An isoleucine on a loop between helices is the landmark of this site on ATP synthase subunit delta from Prochlorococcus marinus. Facing it is a helical minibinder of 74 residues.

The target: MPLLNSVTTPYAEALLQVVNENSQTEEMVSEVKQLLELINNSPELEKALSSPILETDAKKKIINEIFSKKVNSSLLNFLKLLADRQRIGILTSILDRFLEIYRENSNIALATVTSAVELTDEQKGLITKKIINIAGTEKLELVTKIDPSLIGGFVASVGSKVIDASLASQIRKLGLSLSK

The starting binder: SKEKKRAKKAFKLIGKLFDLIEKFAKKKSKKLKKEIKKLIKIIEKERKKVSGEAAIIVSPLLRALKSAAKKLFQ

Modelled complex:
């Protein structure tokens, strides 16, 4: 989406500059990921931040009450700036863009794994090893998603590659097991 | 768990409150005003049953929506 990137990129770069000036890159990246997870799992919070029925001051109070003890002051102030600029409604897009730029600058591959149920740490480690081997990357960030409509197995994507260990593979394995 | 069910119920009611206030802002109605007032009282009761992370999110959302509704009623 070129038009969305033209809006989000200036804000994402501003946040990255703040991080670089304070030498807190790893802390800020961790806090951004935690913030994204909380917002993505809280549709009502996301709606409140984007809704026109709440005034800027109301949105800032929500930001303070929920995040003041969860994120450092630089990120907290950035959230308030977005509210003042009427951009808090695209916060998740801005933070996603920040992480994209960070990964590009750090040569980190992003792999997304979708599974029917939550993966154990052991399963995540095994999947990470396979993706590193296949993609030939030195650094990997693994993002997991739950999609119960996947009856079983998982689908992983990294760059342009897709690794499909879906229901079809599980059904074939089960069929071989029963035919012994 | 009982805790997850209580949190889910409270968030569902917050979402409904959002929808009613949005409708009232677009088209004022005595019926909607009464529904909003009723729903706020229900959520206040249900909020007291919620603890932990969910309470940290529900409480400021309810407070903000109550304030927004009061401004619209005036």
């Amino acid at each position: 989406m070129p038009l969305l990137n033209s809006v989000t990129t200036p804000y994402a770069e501003a946040l990255l500059q703040v991080v670089n000036e304070n030498s807190q890159t790893e802390e800020m990246v961790s806090e951004v990921k935690q913030l994204l997870e909380l917002i993505n799992n809280s549709p009502e919070l996301e709606k409140a931040l984007s809704s026109p029925i709440l005034e800027t001051d109301a949105k800032k109070k929500i930001i303070n009450e929920i995040f003041s003890k969860k994120v450092n002051s630089s990120l907290l102030n950035f959230l308030k700036l977005l509210a003042d600029r009427q951009r808090i409604g695209i916060l998740t897009s801005i933070l996603d863009r920040f992480l994209e730029i960070y990964r590009e600058n750090s040569n980190i591959a992003l792999a997304t794994v979708t599974s029917a149920v939550e993966l154990t740490d052991e399963q995540k480690g095994l999947i990470t090893k396979k993706i590193i081997n296949i993609a030939g990357t030195e650094k990997l960030e693994l993002v997991t998603k739950i999609d119960p409509s996947l009856i079983g197995g998982f689908v992983a994507s990294v760059g342009s590659k897709v690794i499909d260990a879906s229901l079809a593979s599980q059904i074939r394995k089960l069929g071989l097991s029963l035919s012994k | 768990s009982k805790e997850k069910k209580r949190a889910k119920k409270a968030f569902k009611l917050i979402g409904k409150l959002f929808d009613l206030i949005e409708k009232f802002a677009k088209k004022k109605s005595k019926k909607l005003k009464k529904e909003i007032k009723k729903l706020i009282k229900i959520i206040e009761k249900e909020r007291k049953k919620v603890s932990g992370e969910a309470a940290i999110i529900v409480s400021p959302l309810l407070r903000a929506l109550k304030s927004a509704a009061k401004k619209l009623f005036q």

All structures here are computed, and every effect on binding is a judgment drawn from a model's rating of the interface, not a measurement. Each step makes its mutations in the binder, working from the best design so far.

Ala64, in the binder's third helix, rests against the target's Leu54 and Ile62. What happens with glycine in place of Ala64?

Result: The mutation is predicted to be strongly deleterious, and the binder can no longer be placed reliably. Glycine probably removes useful packing and loosens the helix.

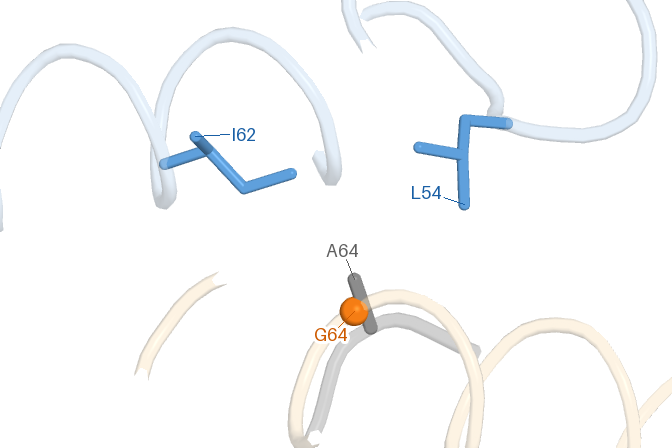
Glycine in place of Ala64, with the old side chain gray, the new residue orange, and target Leu54 and Ile62 blue. Here and below, any dashes link polar atoms that lie close in one sampled model; the text goes by what most predictions agree on, which may be fewer bonds.

Pro60 lies against the target's Glu65 and Ile66. How does threonine in place of Pro60 fare?

Result: It is predicted to be beneficial and is kept. Threonine retains those neighbors, reaches target Ile62 and hydrogen-bonds to target Glu65, although binder Leu61 loses target Ile62. The gain may come from a hydroxyl that proline cannot offer.

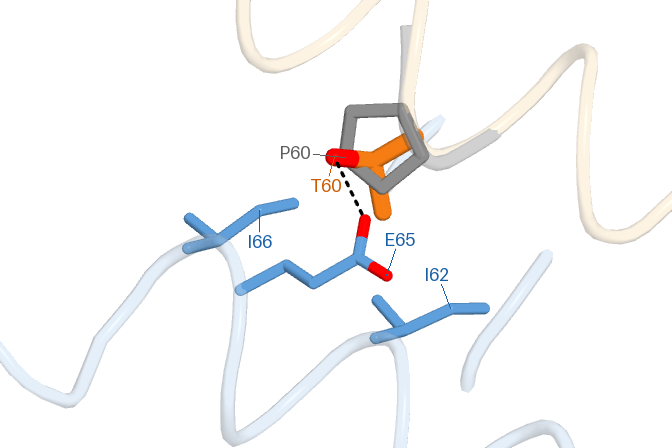
Threonine in place of Pro60, with target Ile62, Glu65 and Ile66.

Ile56 only grazes the target's Glu65. What about arginine in place of Ile56?

Result: The predicted effect is deleterious. Despite its opposite charge, arginine forms no salt bridge with that glutamate, and the contacts leave the loss unexplained.

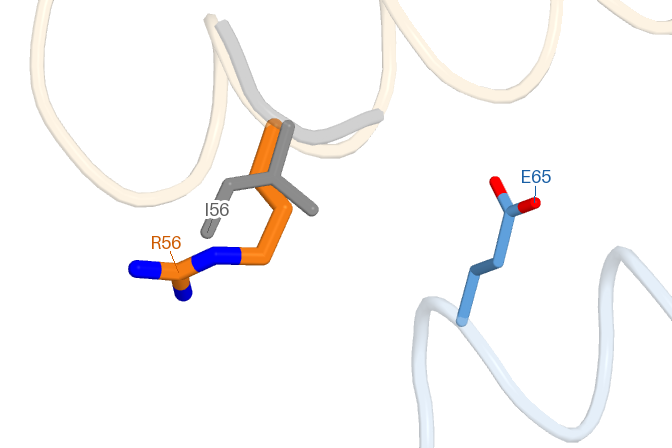
Arginine in place of Ile56, near target Glu65.

The binder's Leu65 and Ala68 both brush the target's Ile53, the landmark isoleucine, and Leu54. What follows from isoleucine in place of Leu65 and glycine in place of Ala68?

Result: Together they are predicted to be strongly deleterious, leaving no dependable binding arrangement. Both replacements favor helices less, which may matter, but neither is tested alone.

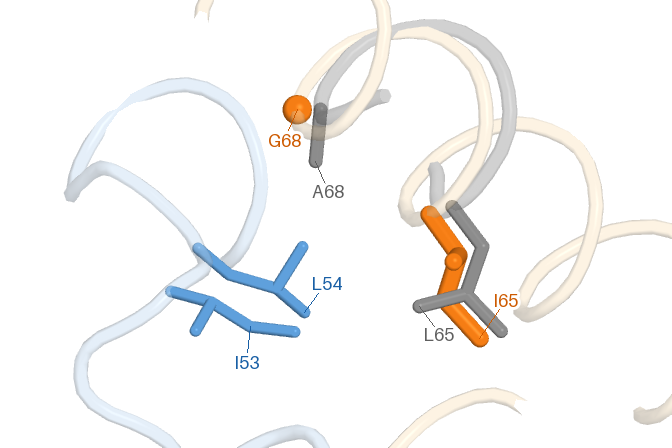
Isoleucine in place of Leu65 and glycine in place of Ala68, with target Ile53 and Leu54.

In the first helix, Ile14 leans on the target's Glu44. What does histidine in place of Ile14 do?

Result: A large deleterious effect is predicted. Histidine hardly reaches that glutamate. Binder Glu22 loses its salt bridge to target Lys47 and binder Ala64 leaves target Leu54, though binder Leu61 regains target Ile62. The polar ring may unsettle how the helix sits.

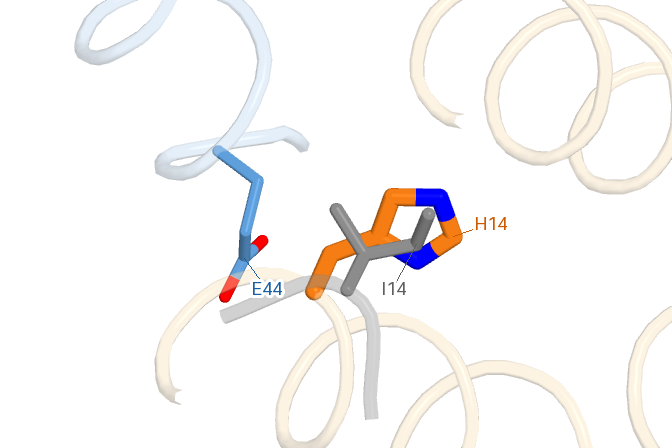
Histidine in place of Ile14, near target Glu44.

The binder's Glu53 touches the target's Leu38 and Lys70, forming a salt bridge with the lysine. What comes of alanine in place of Glu53?

Result: This is predicted to be deleterious. Alanine makes no lasting target contact, and binder Ala64 loses target Leu54. The side chain is probably too short.

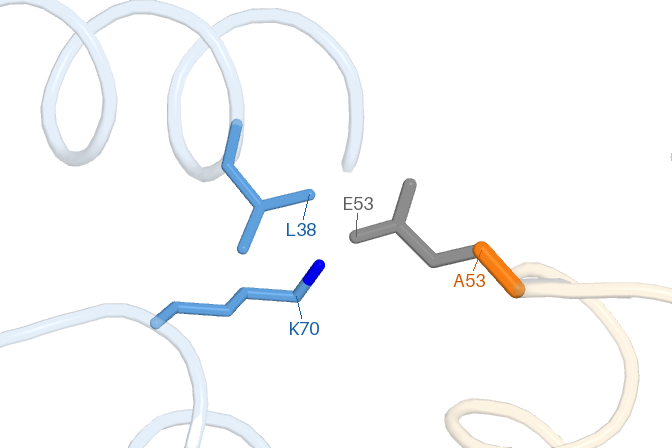
Alanine in place of Glu53, with target Leu38 and Lys70.

Ile21 meets target Ile53, while Ala64 meets target Leu54 and Ile62. What if we have aspartate in place of Ile21 and methionine in place of Ala64?

Result: The pair is predicted to be strongly deleterious, and the binder's position becomes uncertain. A charge against a nonpolar surface, crowding by methionine, or both could be responsible.

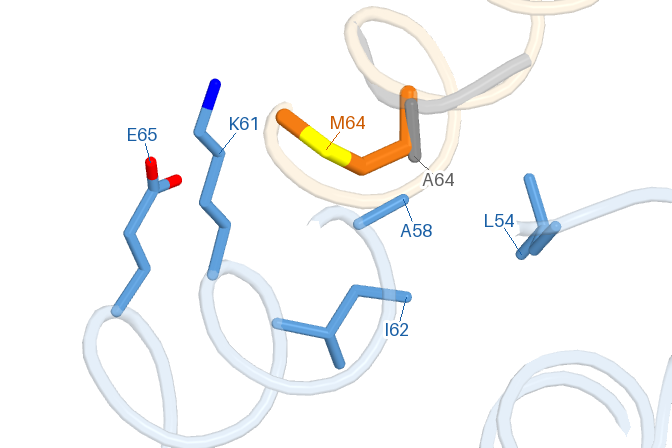
Methionine in place of Ala64, with target Leu54, Ala58, Lys61, Ile62 and Glu65.

Return to Ile56 and its faint contact with target Glu65. How about asparagine in place of Ile56?

Result: Asparagine is predicted to be deleterious, and it merely skims target Glu65 and Ile66. Since arginine also fares worse, isoleucine's nonpolar bulk may help in a way these contacts do not show.

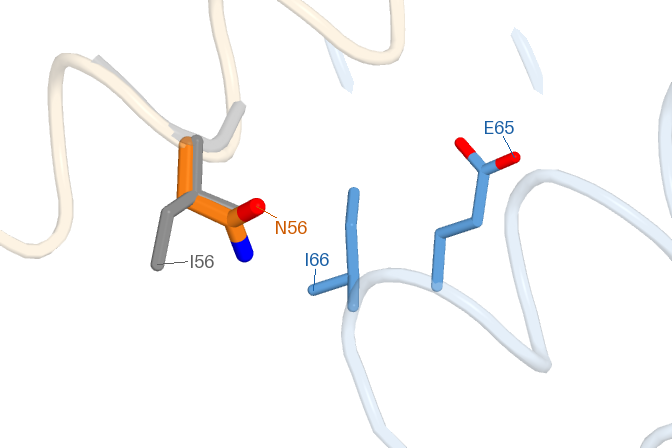
Asparagine in place of Ile56, near target Glu65 and Ile66.

Phe11 sits against target Glu44, and Ile21 against target Ile53. What do leucine in place of Phe11 and leucine in place of Ile21 bring?

Result: The combination is predicted to be beneficial, and both mutations carry forward. Each leucine keeps its predecessor's partner. Binder Phe18 gains target Leu54 and binder Leu61 regains target Ile62, while binder Glu22 slips off target Ile53. The helices may settle more comfortably, though neither mutation can take the credit alone.

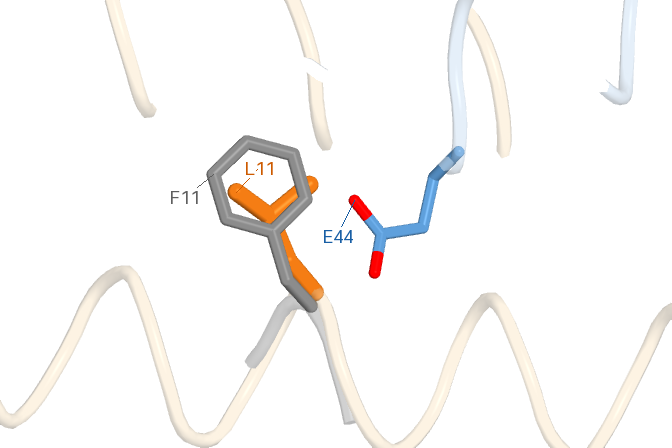
Leucine in place of Phe11, beside target Glu44.

Lys12 scarcely reaches target Glu44, whereas Phe18 spreads over target Lys47, Ala48, Ser51, Ile53 and Leu54. What happens with glutamine in place of Lys12 and tyrosine in place of Phe18?

Result: Their joint effect is predicted to be deleterious. Glutamine stays peripheral, tyrosine keeps only target Lys47 and Ala48, and binder Glu22 loses its salt bridge. The added hydroxyl may fit poorly against the loop, but glutamine's part is unknown.

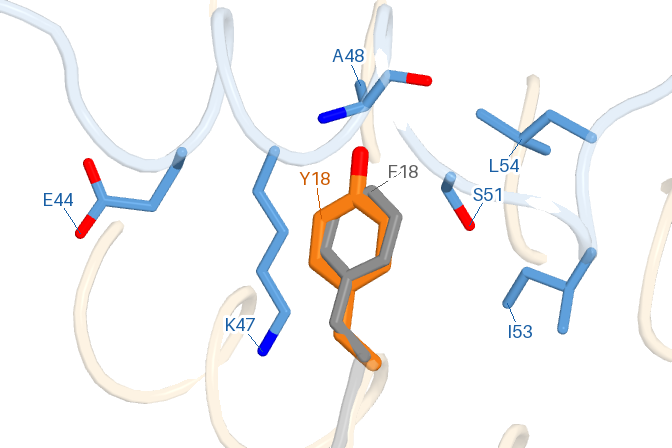
Tyrosine in place of Phe18, with target Glu44, Lys47, Ala48, Ser51, Ile53 and Leu54.

Leu11 now rests on target Glu44. How does asparagine in place of Leu11 compare?

Result: It is predicted to be deleterious. The contact persists, but the bridge from binder Glu22 to target Lys47 disappears. As the two side chains are similar in size, nonpolar character may be what counts.

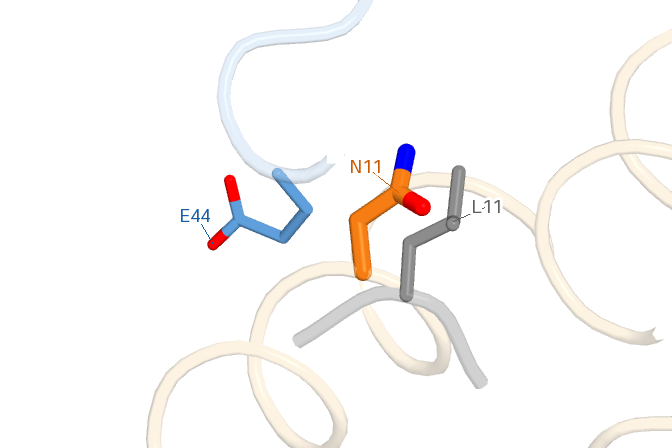
Asparagine in place of Leu11, beside target Glu44.

Glu22 pairs with target Lys47, and Thr60 sits among target Ile62, Glu65 and Ile66, hydrogen-bonded to the glutamate. What of methionine in place of Glu22 and tyrosine in place of Thr60?

Result: The prediction is strongly deleterious, with no trustworthy model of the complex. Tyrosine may be too large for threonine's niche, though removing the binder's charge could contribute.

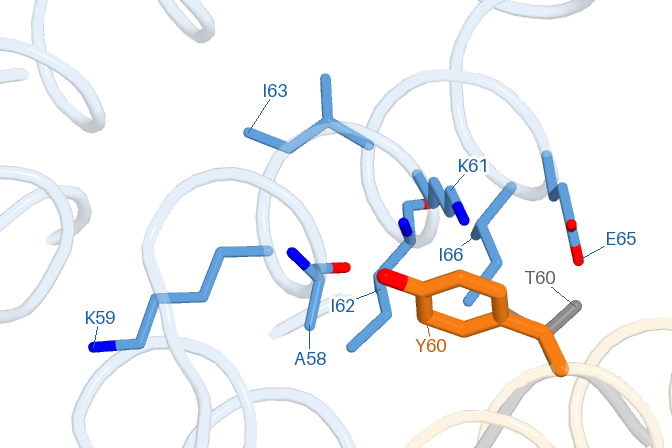
Tyrosine in place of Thr60, overlaid on the earlier design's pose, with target residues including Ile62, Glu65 and Ile66.

Leu21 presses against target Ile53. What would you expect from tryptophan in place of Leu21?

Result: Tryptophan is predicted to be strongly deleterious, and the binder finds no convincing placement. Its broad ring probably needs more room than the loop allows.

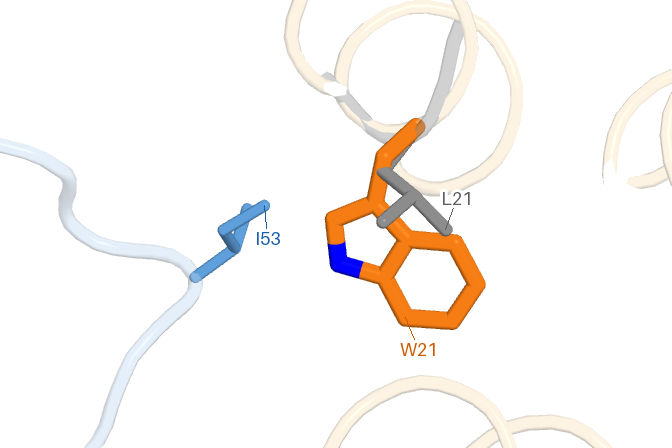
Tryptophan in place of Leu21, beside target Ile53.

Phe18 still covers target Lys47, Ala48, Ser51, Ile53 and Leu54. What does leucine in place of Phe18 do?

Result: Predicted to be beneficial, it joins the best design so far. Leucine keeps all those partners except Leu54. Binder Glu22 trades its salt bridge for a hydrogen bond to target Ser51 and contact with target Ile53. Binder Leu11 gains target Ser42, while binder Ile14 and Leu61 leave target Glu44. A smaller nonpolar side chain may let the helix fit the loop better.

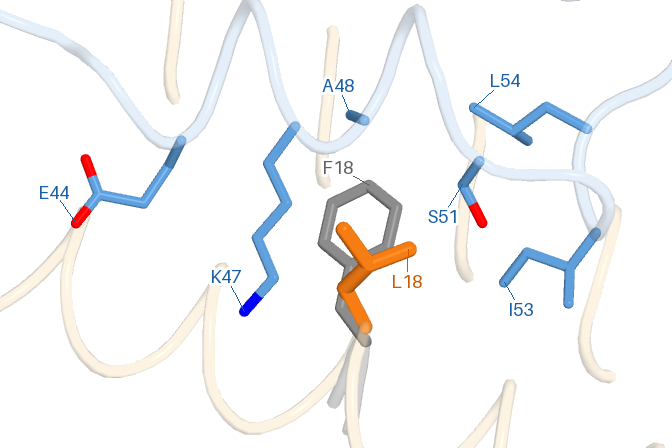
Leucine in place of Phe18, with target Glu44, Lys47, Ala48, Ser51, Ile53 and Leu54.

At this point Glu53 lies against target Lys70 in a salt bridge, and Ala64 touches target Ile62. What follows from methionine in place of Glu53 and valine in place of Ala64?

Result: The pair is predicted to be neutral and is not kept. Methionine contacts target Leu38, Ile66 and Lys70, and valine contacts target Leu54, Lys61 and Ile62. Losses may offset this: the salt bridge goes, binder Leu11 leaves target Ser42, and binder Ile57 leaves target Leu38.

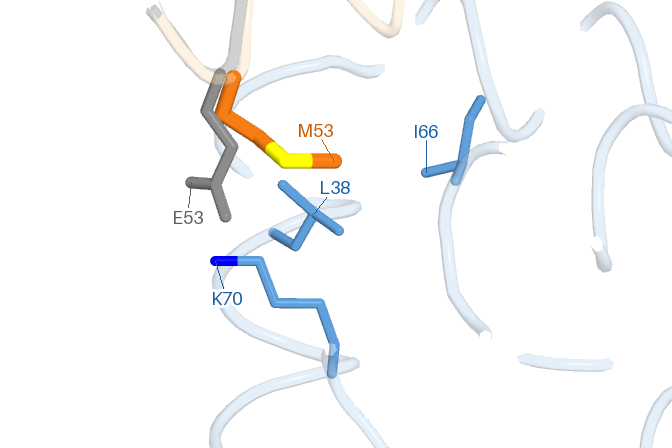
Methionine in place of Glu53, with target Leu38, Ile66 and Lys70.

Arg63 forms a salt bridge with target Glu65. How does lysine in place of Arg63 fare?

Result: A neutral effect is predicted, so arginine stays. Lysine makes the same bridge, suggesting that either positive side chain serves.

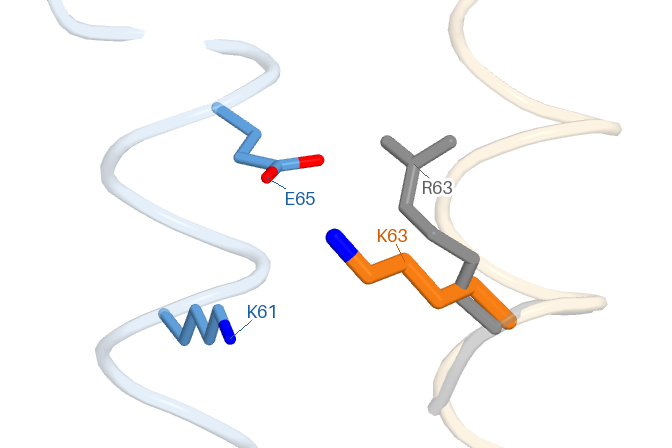
Lysine in place of Arg63, with target Lys61 and Glu65.

Lys33, in the second helix, has no persistent target partner, while Glu53 pairs with target Lys70. What about glutamate in place of Lys33 and methionine in place of Glu53?

Result: These are predicted to be neutral together, and neither is adopted. The new glutamate also lacks a partner, and methionine again meets target Leu38, Ile66 and Lys70. Its packing seems to replace the salt bridge, as alanine could not.

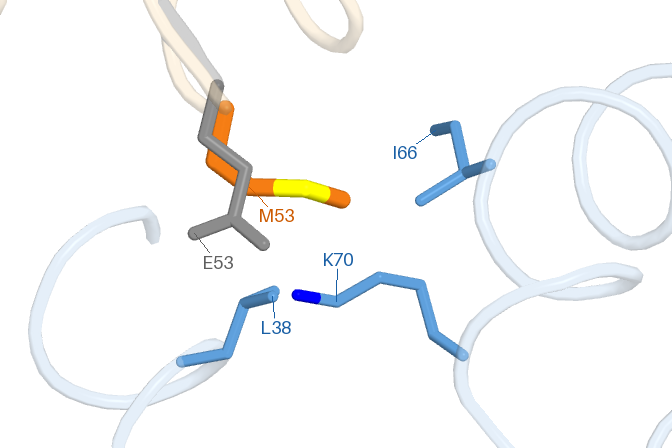
Methionine in place of Glu53, beside target Leu38, Ile66 and Lys70.

Ala64 remains against target Ile62. What does valine in place of Ala64 do by itself?

Result: It is predicted to be neutral, and alanine is retained. Valine adds target Leu54 and Lys61, but binder Leu11, Glu53 and Ile57 lose their packing against target Ser42, Lys70 and Leu38, respectively. Gains and losses appear to cancel.

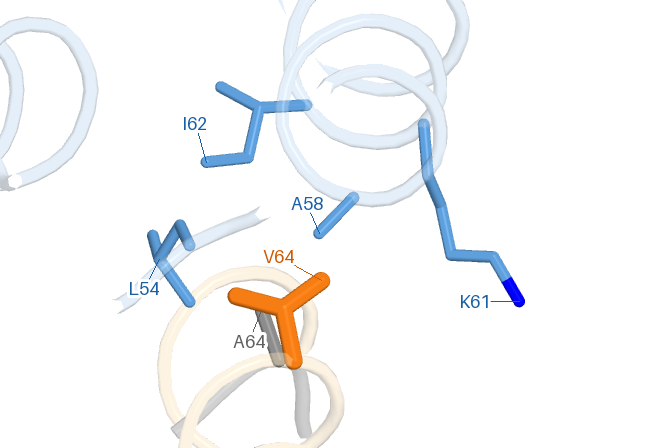
Valine in place of Ala64, with target Leu54, Ala58, Lys61 and Ile62.

The best design overall has threonine in place of Pro60 and leucine in place of each of Phe11, Phe18 and Ile21. Its interface is modelled with confidence and is predicted to be far better than the starting one.

Its sequence: SKEKKRAKKALKLIGKLLDLLEKFAKKKSKKLKKEIKKLIKIIEKERKKVSGEAAIIVSTLLRALKSAAKKLFQ

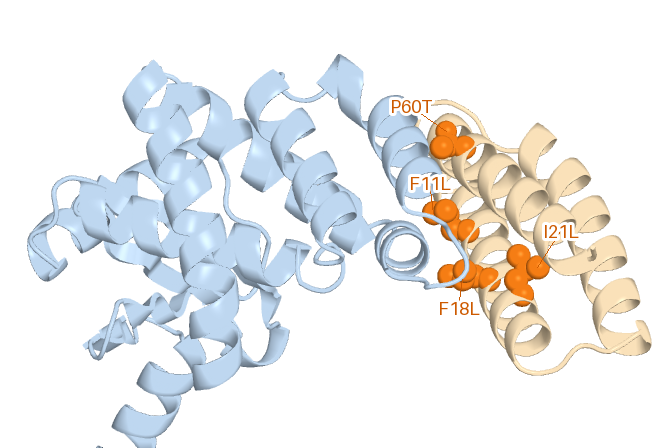
The final complex, with the target pale blue, the binder pale orange and the changed side chains as orange spheres.

What, then, does this target want? On the binder's first helix, the predictions favor medium-sized nonpolar side chains: Leu18 and Leu21 against target Ile53, Leu11 beside target Ser42 and Glu44, and isoleucine retained at position 14. Binder Asp19 and Glu22 add polar contacts to target Lys47 and Ser51.

On the third helix, they favor Thr60, hydrogen-bonded to target Glu65, and alanine or valine at position 64 against target Ile62. Binder Ile57, Leu61 and Leu65 cover the surrounding nonpolar surface, and binder Lys71 pairs with target Glu55. Binder position 53 appears to need reach, from glutamate or methionine, and position 63 accepts arginine or lysine.

The predictions argue against glycine at binder position 64, tryptophan at 21, alanine at 53, and the polar replacements tried at 11, 14 and 56. Tyrosine at 18 or 60, aspartate at 21, methionine at 64, isoleucine at 65 and glycine at 68 are also suspect, though each appears only alongside another mutation.